# Substitutions in a minibinder against a bacterial antitoxin domain

The binder covered a surface where nonpolar helical side chains lay between an arginine-bearing loop and the target's C-terminal tail. The target was a bacterial antitoxin Xre/MbcA/ParS-like toxin-binding domain-containing protein, possibly represented here by a single domain. All structures and shifts in binding came from computation, with none measured experimentally.

Target sequence: MACRIMPSGTMHTGSSPMENIKELTKFMGGRSVVGTPKSDFEFIKIIRNGLPSKVIGCVVNSSAISEDVITNSLRIAKRTAARRKATATKLKPAESELIYRFSKVLVTATAILGDRDKARAWLLTENRALYGNRPIELLDTAIGFEDVKDVLYRIEYGVYS

Starting binder sequence: MSLEEAREYLRAVNREALEAIRRDEDLSEYVRIFREYRERYADVSPRLVLLIDDYLNVVEINA

This is the structural model for those sequences.
Amino acid sequence: MACRIMPSGTMHTGSSPMENIKELTKFMGGRSVVGTPKSDFEFIKIIRNGLPSKVIGCVVNSSAISEDVITNSLRIAKRTAARRKATATKLKPAESELIYRFSKVLVTATAILGDRDKARAWLLTENRALYGNRPIELLDTAIGFEDVKDVLYRIEYGVYS
Amino acid sequence: MSLEEAREYLRAVNREALEAIRRDEDLSEYVRIFREYRERYADVSPRLVLLIDDYLNVVEINA
Repeated sequence: MACRIMPSGTMHTGSSPMENIKELTKFMGGRSVVGTPKSDFEFIKIIRNGLPSKVIGCVVNSSAISEDVITNSLRIAKRTAARRKATATKLKPAESELIYRFSKVLVTATAILGDRDKARAWLLTENRALYGNRPIELLDTAIGFEDVKDVLYRIEYGVYS
Repeated sequence: MSLEEAREYLRAVNREALEAIRRDEDLSEYVRIFREYRERYADVSPRLVLLIDDYLNVVEINA
């Protein structure tokens, strides 16, 4: 993390593409799904408690990426996702983390590229800076998630990390 | 031109490219600049090439 937060003075709060909590909350289904976190750090408790299973439908709608593509790419077993929806049970913390990573990356890319269709195309396209992987394919591991965030950071700020 | 000067120039070019992407404008000039600099620095700075590849991936998808 190299770049400073915007200088003091008249800077608008909550506008950083790398931490846009209002858009992340909206993307994931709003207050009823994720509550009212004030930062990515506050998502720790939400993930640990488990997201409502309806979050899957919310991110499908918000991303226009099919559930199959999302669950396959994040390595969430389809039978597990279907069972949680059928019984209205919460996702496990690990599943919630993966949905959070997906949502975070897509919201960040949307802010950088200006619209959801461009962000979706970027997320689903083989990327030479990621050794030919599609960004969505790397979110199942912490290392891959950090690499994808580093790409977005460099695109936005033009600094080395 | 120093590596830092090149990085700052490319950063400024990329800011313009991102605006052009948002407006669905022609991106061919940005693609040419990024490819030129990628070739120029290919054996000089792996970190700068990585940054250029990040920029190229974005503009080429939207070109």

The 63-residue binder faced the target mainly through helices 1 and 3. Residues numbered above 100 belong to the target. Each step was made on, and compared with, the current lead, meaning the best design up to that point.

## Step 1: Asn57Arg

Asn57Arg, in helix 3, sharply reduced predicted binding and was discarded. Asparagine had rested against target Asn127. Arginine reached Thr125 and hydrogen-bonded to the Glu126 backbone, but brought its positive charge close to Arg128. Repulsion probably outweighed the new contacts.

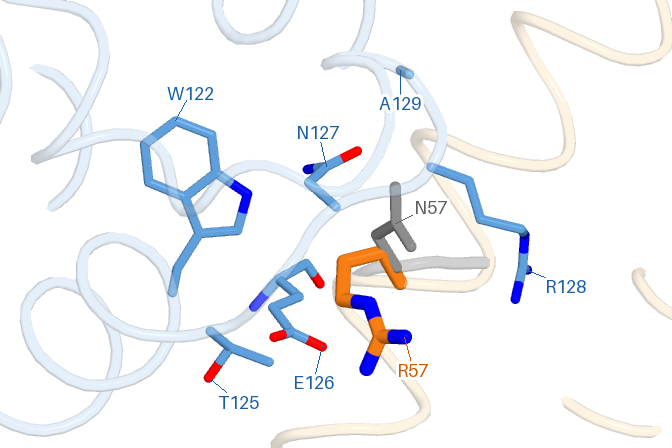
Asn57Arg, with the old side chain in gray, the new one in orange, and target residues including Glu126, Asn127 and Arg128 in blue. Here and below, any dashes link polar atoms that lie close in one sampled model; a bond that most other predictions lack is treated as absent in the text.

## Step 2: Arg11His, Arg22Glu and Asp53Glu

Predicted affinity decreased with Arg11His and Arg22Glu in helix 1 and Asp53Glu in helix 3, so none was kept. Positions 11 and 22 lost their hydrogen bonds to the target backbone at Tyr157 and Ile112, respectively, while Glu53 preserved the salt bridge to Arg128. Histidine lacks arginine's reach and glutamate its hydrogen-bond donors, which may explain the decline, although no substitution was isolated.

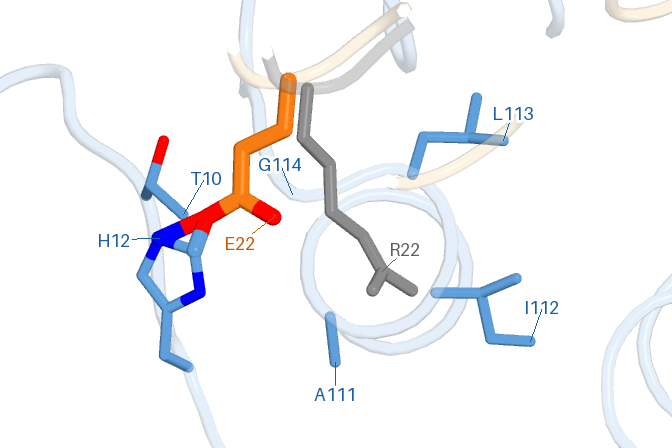
Arg22Glu beside target Ile112, Leu113 and Gly114.

## Step 3: Leu50Phe

The helix 3 substitution Leu50Phe caused a large decrease in predicted affinity and was rejected. Leucine had nestled against target Ala129 and Arg154, whereas phenylalanine only grazed Ala129 and Tyr131. The rigid ring apparently could not settle into the same space.

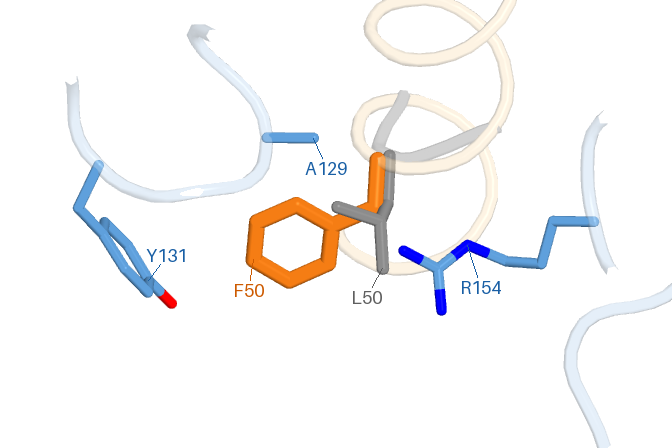
Leu50Phe with target Ala129, Tyr131 and Arg154.

## Step 4: Asn14Trp, Arg47Val and Ile61His

Combining Asn14Trp in helix 1 with Arg47Val and Ile61His in helix 3 greatly reduced predicted binding, leaving the starting design as the current lead. Trp14 retained the hydrogen bond to the target's Ile155 backbone, and Val47 still met Tyr160. His61, however, kept Thr125 while losing isoleucine's contacts with Ala121 and Trp122. A polar ring may suit that patch poorly, though the bulk of Trp14 could also have contributed, since binder Leu18 lost contact with Ile155.

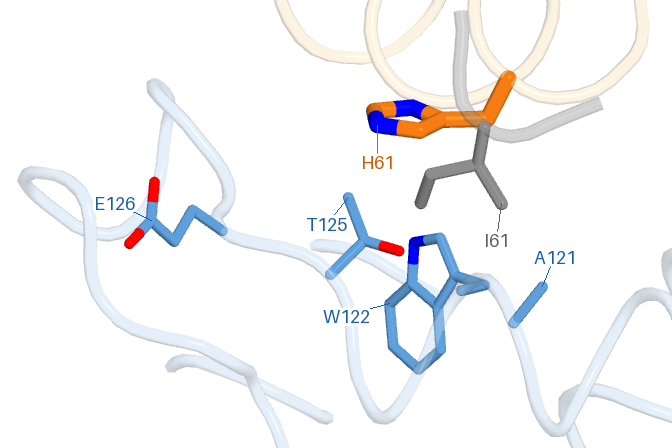
Ile61His near target Ala121, Trp122 and Thr125.

## Step 5: Val31Ile, Tyr55Met and Ile61Leu

Predicted binding improved with Val31Ile in helix 2 and Tyr55Met and Ile61Leu in helix 3, making this the current lead. Position 31 had no lasting target contact in either form. Met55 lay against target Ile155 as tyrosine had, and Leu61 kept Ala121, Trp122 and Thr125. Among other shifts, binder Arg22 gained a salt bridge to Glu156 and Arg7 lost its hydrogen bond to the Gly158 backbone. Subtle repacking is plausible, but the contacts singled out no substitution.

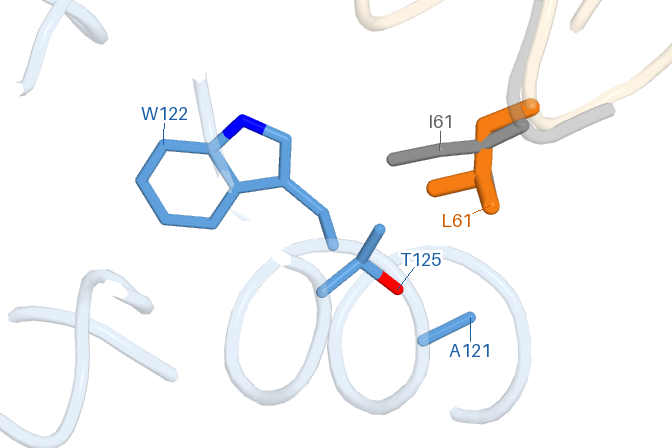
Ile61Leu alongside target Ala121, Trp122 and Thr125.

## Step 6: Arg47Leu

Arg47Leu, early in helix 3, left predicted binding essentially unchanged and was not adopted. Both side chains leaned on target Tyr160, suggesting that this contact did not require a positive charge.

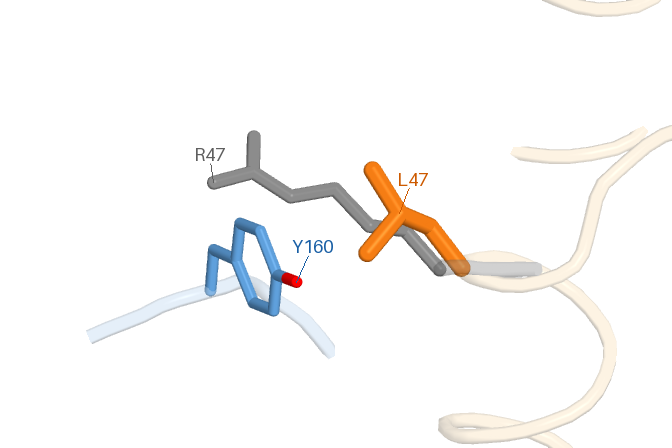
Arg47Leu next to target Tyr160.

## Step 7: Ile21Val and Asn57Gly

With Ile21Val in helix 1 and Asn57Gly in helix 3, predicted affinity increased, and both were carried forward. Valine maintained the contact with target Lys118. Glycine gave up the hydrogen bond that Asn57 made to Asn127 in the current lead and only brushed Trp122 and Asn127, while binder Leu18 regained Ile112 and Leu51 reached Val159. Removing the side chain may have let the helices seat better, consistent with step 1, but valine's share could not be separated.

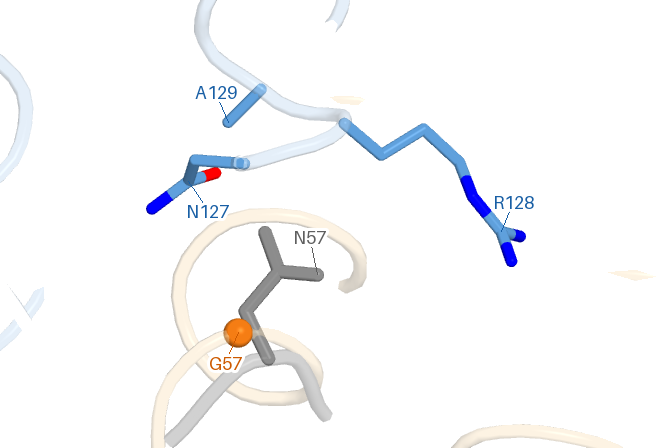
Asn57Gly opposite target Asn127, Arg128 and Ala129.

## Step 8: Val58Leu and Leu61Arg

The helix 3 pair Val58Leu and Leu61Arg reduced predicted binding and was dropped. Leu58 kept valine's partners, target Leu113 and Ile155. Arg61 exchanged Ala121 and Trp122 for a hydrogen bond to the Glu126 backbone, and binder Asn62 lost Lys118. As with histidine in step 4, the loss of nonpolar contact at position 61 was a likely, though unisolated, cause.

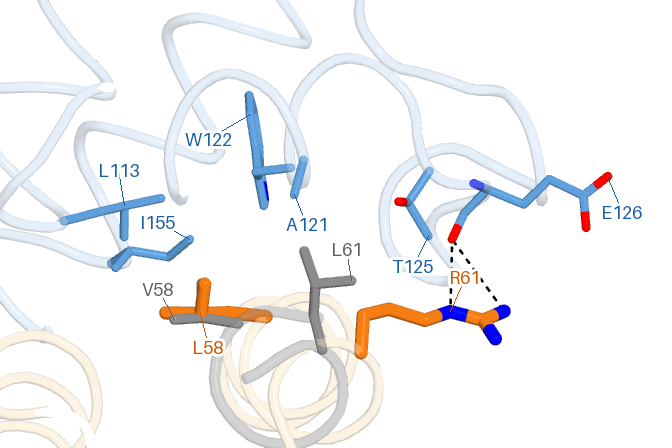
Val58Leu and Leu61Arg with target Leu113, Ala121, Trp122, Thr125, Glu126 and Ile155.

## Step 9: Asp54Ser

Asp54Ser, midway along helix 3, improved predicted binding and joined the current lead. Aspartate had touched target Val151 and formed a salt bridge with Arg154; serine stayed against Arg154 and hydrogen-bonded to it. Helix 1 also gained contacts with the target's tail, through Arg11 at Gly158 and Val159 and Asn14 at Gly158. A small neutral side chain costs less to remove from water than a carboxylate, which may have more than repaid the lost salt bridge.

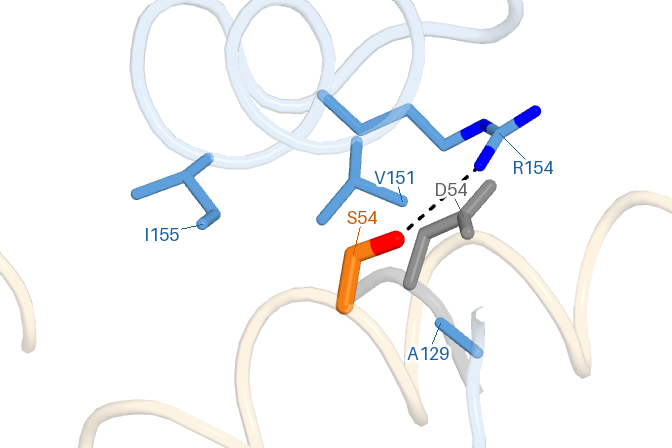
Asp54Ser among target Ala129, Val151, Arg154 and Ile155.

## Step 10: Glu4Asp

Predicted affinity held about level after Glu4Asp, near the start of helix 1, and the substitution was not retained. The charge was conserved, and neither residue engaged the target consistently.

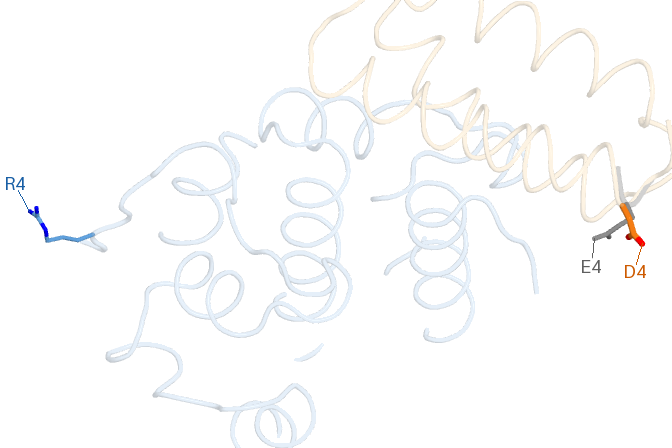
Binder substitution Glu4Asp shown with the target's Arg4.

## Step 11: Leu18Glu and Leu56Ile

Leu18Glu in helix 1 and Leu56Ile in helix 3 together reduced predicted binding severely and were discarded. The variant could not be placed reliably on the target, so its contacts were unknown. Beforehand, Leu18 had covered target Ile112 and Ile155, while Leu56 only skimmed Arg128. Introducing a charge against those isoleucines seemed the likelier problem.

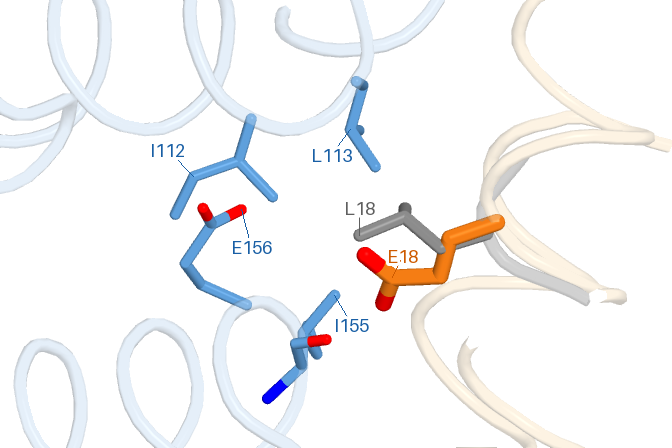
Leu18Glu overlaid on the earlier design's pose, with target Ile112, Leu113, Ile155 and Glu156.

## Step 12: Leu18Phe and Ser45Asn

Predicted affinity decreased steeply with Leu18Phe in helix 1 and Ser45Asn in the loop before helix 3, and neither was kept. Phe18 added target Leu113 to leucine's contacts, and position 45 remained at the fringe of Tyr160. However, binder Asn14 lost Gly158, Val21 lost a backbone hydrogen bond to Lys118, and Arg22 lost its salt bridge to Glu156. The larger ring may have displaced helix 1.

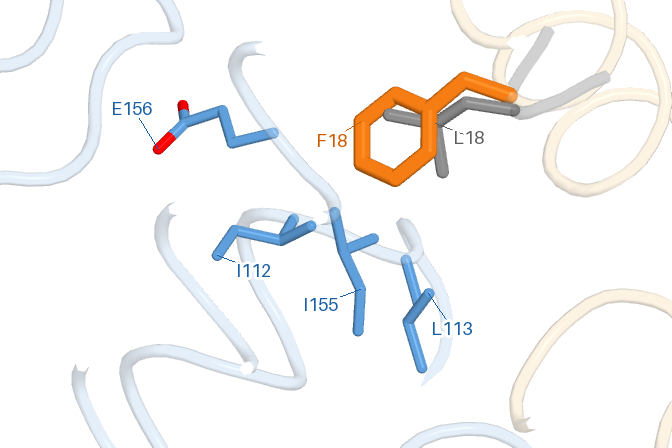
Leu18Phe facing target Ile112, Leu113, Ile155 and Glu156.

## Step 13: Arg22Ile and Met55Ile

Predicted binding was about unchanged by Arg22Ile in helix 1 and Met55Ile in helix 3, so the current lead stood. Ile22 traded arginine's bonds to the target's Ile112 backbone and Glu156 for nonpolar contact with Leu113. Position 55 had only marginal contact with Ile155 either way. The arginine's polar interactions thus appeared replaceable, perhaps helped by a new backbone hydrogen bond from binder Leu48 to Tyr160.

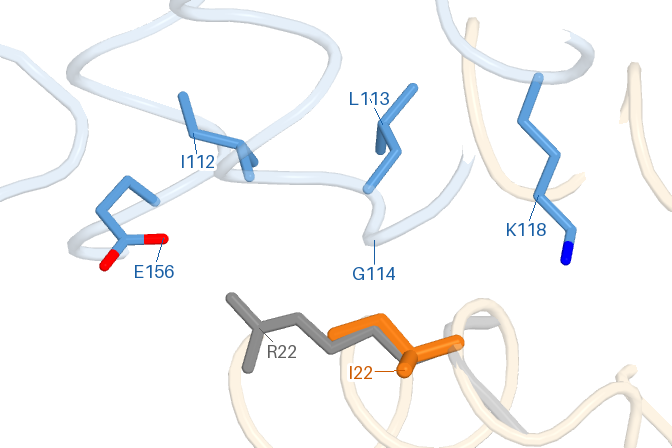
Arg22Ile near target Ile112, Leu113 and Glu156.

## Step 14: Arg7Gln and Leu50Met

Arg7Gln in helix 1 and Leu50Met in helix 3 made little difference to predicted affinity and were not carried forward. Gln7 kept target Tyr160 and added a hydrogen bond to the Gly158 backbone. Met50 kept Ala129 and extended to Tyr131 and Arg154. The extra contacts brought no evident gain, but flexible methionine seemed to fit where phenylalanine had not.

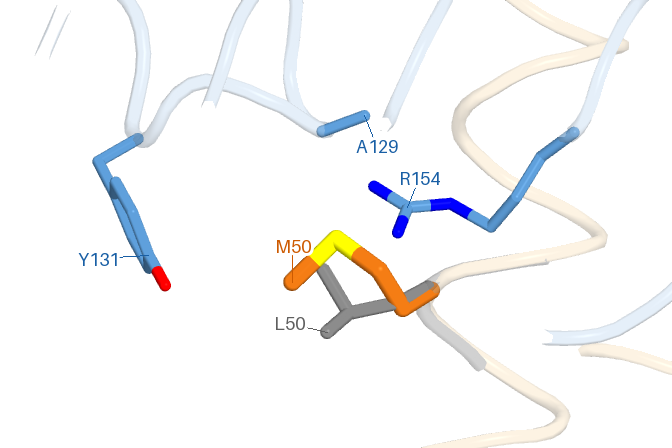
Leu50Met beside target Ala129, Tyr131 and Arg154.

## Step 15: Leu18Phe

On its own, Leu18Phe reduced predicted binding and was rejected. The ring again added target Leu113, and its helix 1 neighbours Asn14, Val21 and Arg22 lost the same interactions as in step 12. This tied those losses to phenylalanine, probably through its bulk. The steeper decline in step 12 suggested a further cost from Ser45Asn that the contacts did not explain.

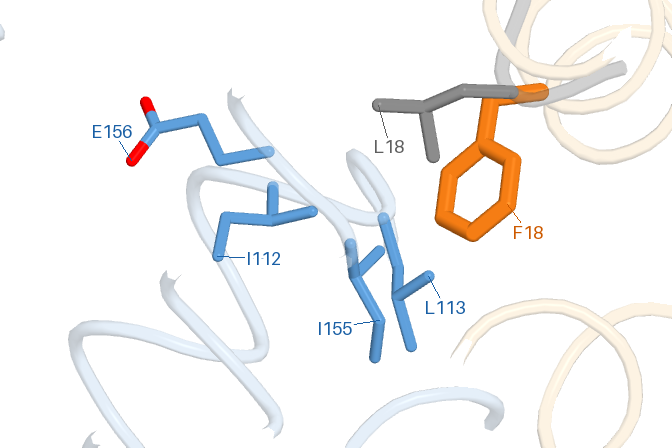
Leu18Phe with target Ile112, Leu113, Ile155 and Glu156.

## Step 16: Asp53Phe, Val58Glu and Asn62Tyr

A large decrease in predicted affinity followed Asp53Phe, Val58Glu and Asn62Tyr, all in helix 3, and the set was dropped. No dependable model of the complex emerged. In the current lead, Asp53 lay against target Arg128 and Ala129, Val58 against Leu113 and Ile155, and Asn62 against Lys118. A charge at the nonpolar site of Val58 was a plausible cause, although either new aromatic ring could also have interfered.

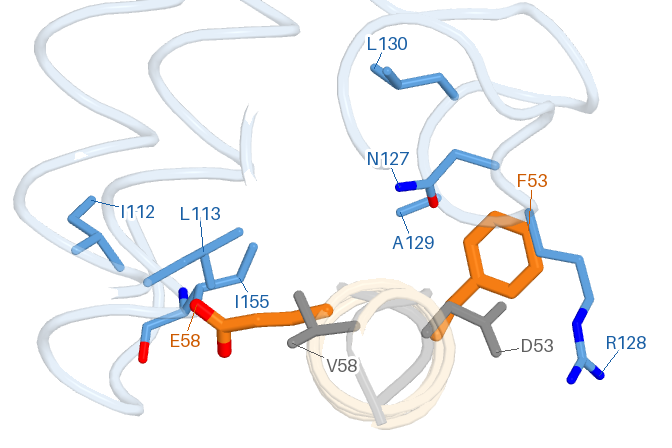
Val58Glu and Asp53Phe overlaid on the earlier design's pose, with target Leu113, Arg128, Ala129 and Ile155.

## Step 17: Leu51Glu

Leu51Glu, in helix 3, left predicted binding roughly unchanged and was not adopted. Glutamate kept target Arg154 and Val159 but lost Gly158 and Tyr160. The nearby positive charge of Arg154 may have made an acid tolerable here. Binder Ser54 also lost its hydrogen bond to Arg154, hinting that the gain in step 9 did not rest on that bond alone.

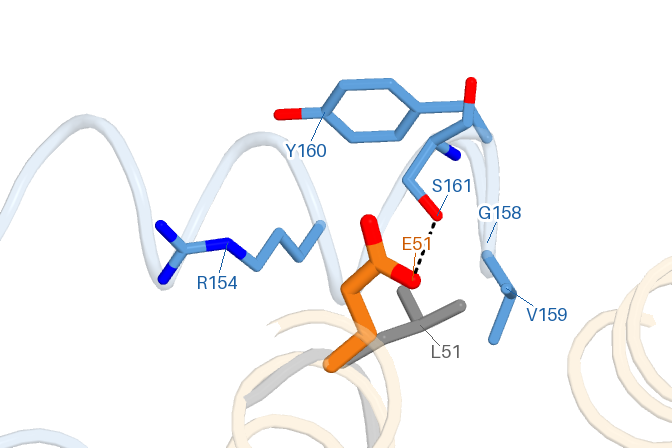
Leu51Glu alongside target Arg154, Gly158, Val159 and Tyr160.

## The final design

The best design overall was the one from step 9, carrying Ile21Val, Val31Ile, Asp54Ser, Tyr55Met, Asn57Gly and Ile61Leu. Its predicted binding was greatly improved over the start, and its interface was modelled with confidence.

Final binder sequence: MSLEEAREYLRAVNREALEAVRRDEDLSEYIRIFREYRERYADVSPRLVLLIDSMLGVVELNA

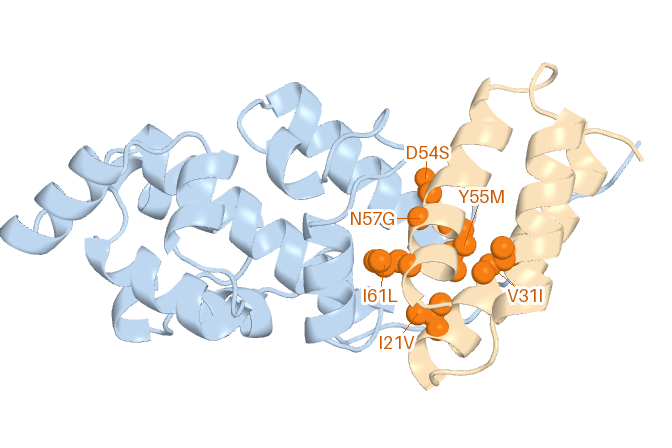
The final complex, with the target in pale blue, the binder in pale orange, and side chains that differ from the start as orange spheres.

## What this target wants from a binder

The predictions favored moderately sized aliphatic side chains at the heart of the interface: binder Leu18 on target Ile112 and Ile155, Leu50 on Ala129, Val58 on Leu113 and Ile155, and Leu61 on Ala121, Trp122 and Thr125. Phenylalanine at 18 or 50 was enough to reduce predicted binding, whereas methionine at 50 appeared acceptable. Charged or polar replacements at 18, 58 and 61 were also disfavored, though only ever tested alongside other substitutions.

Small neutral residues were preferred in the middle of helix 3: serine at 54, facing target Arg154, and, on the evidence of a paired substitution, glycine at 57, facing Asn127. Arginine at 57, close to target Arg128, was strongly disfavored.

Around this core, binder Asn14 hydrogen-bonded to the Ile155 backbone, and Asp24 and Glu60 formed salt bridges with Lys118 and Arg128, but their contributions were not tested individually. Positions 4, 7, 22, 47, 51 and 55 each accepted an alternative with little predicted effect. Overall, the predictions favored a close, uncrowded nonpolar fit over larger side chains that simply reached more of the target.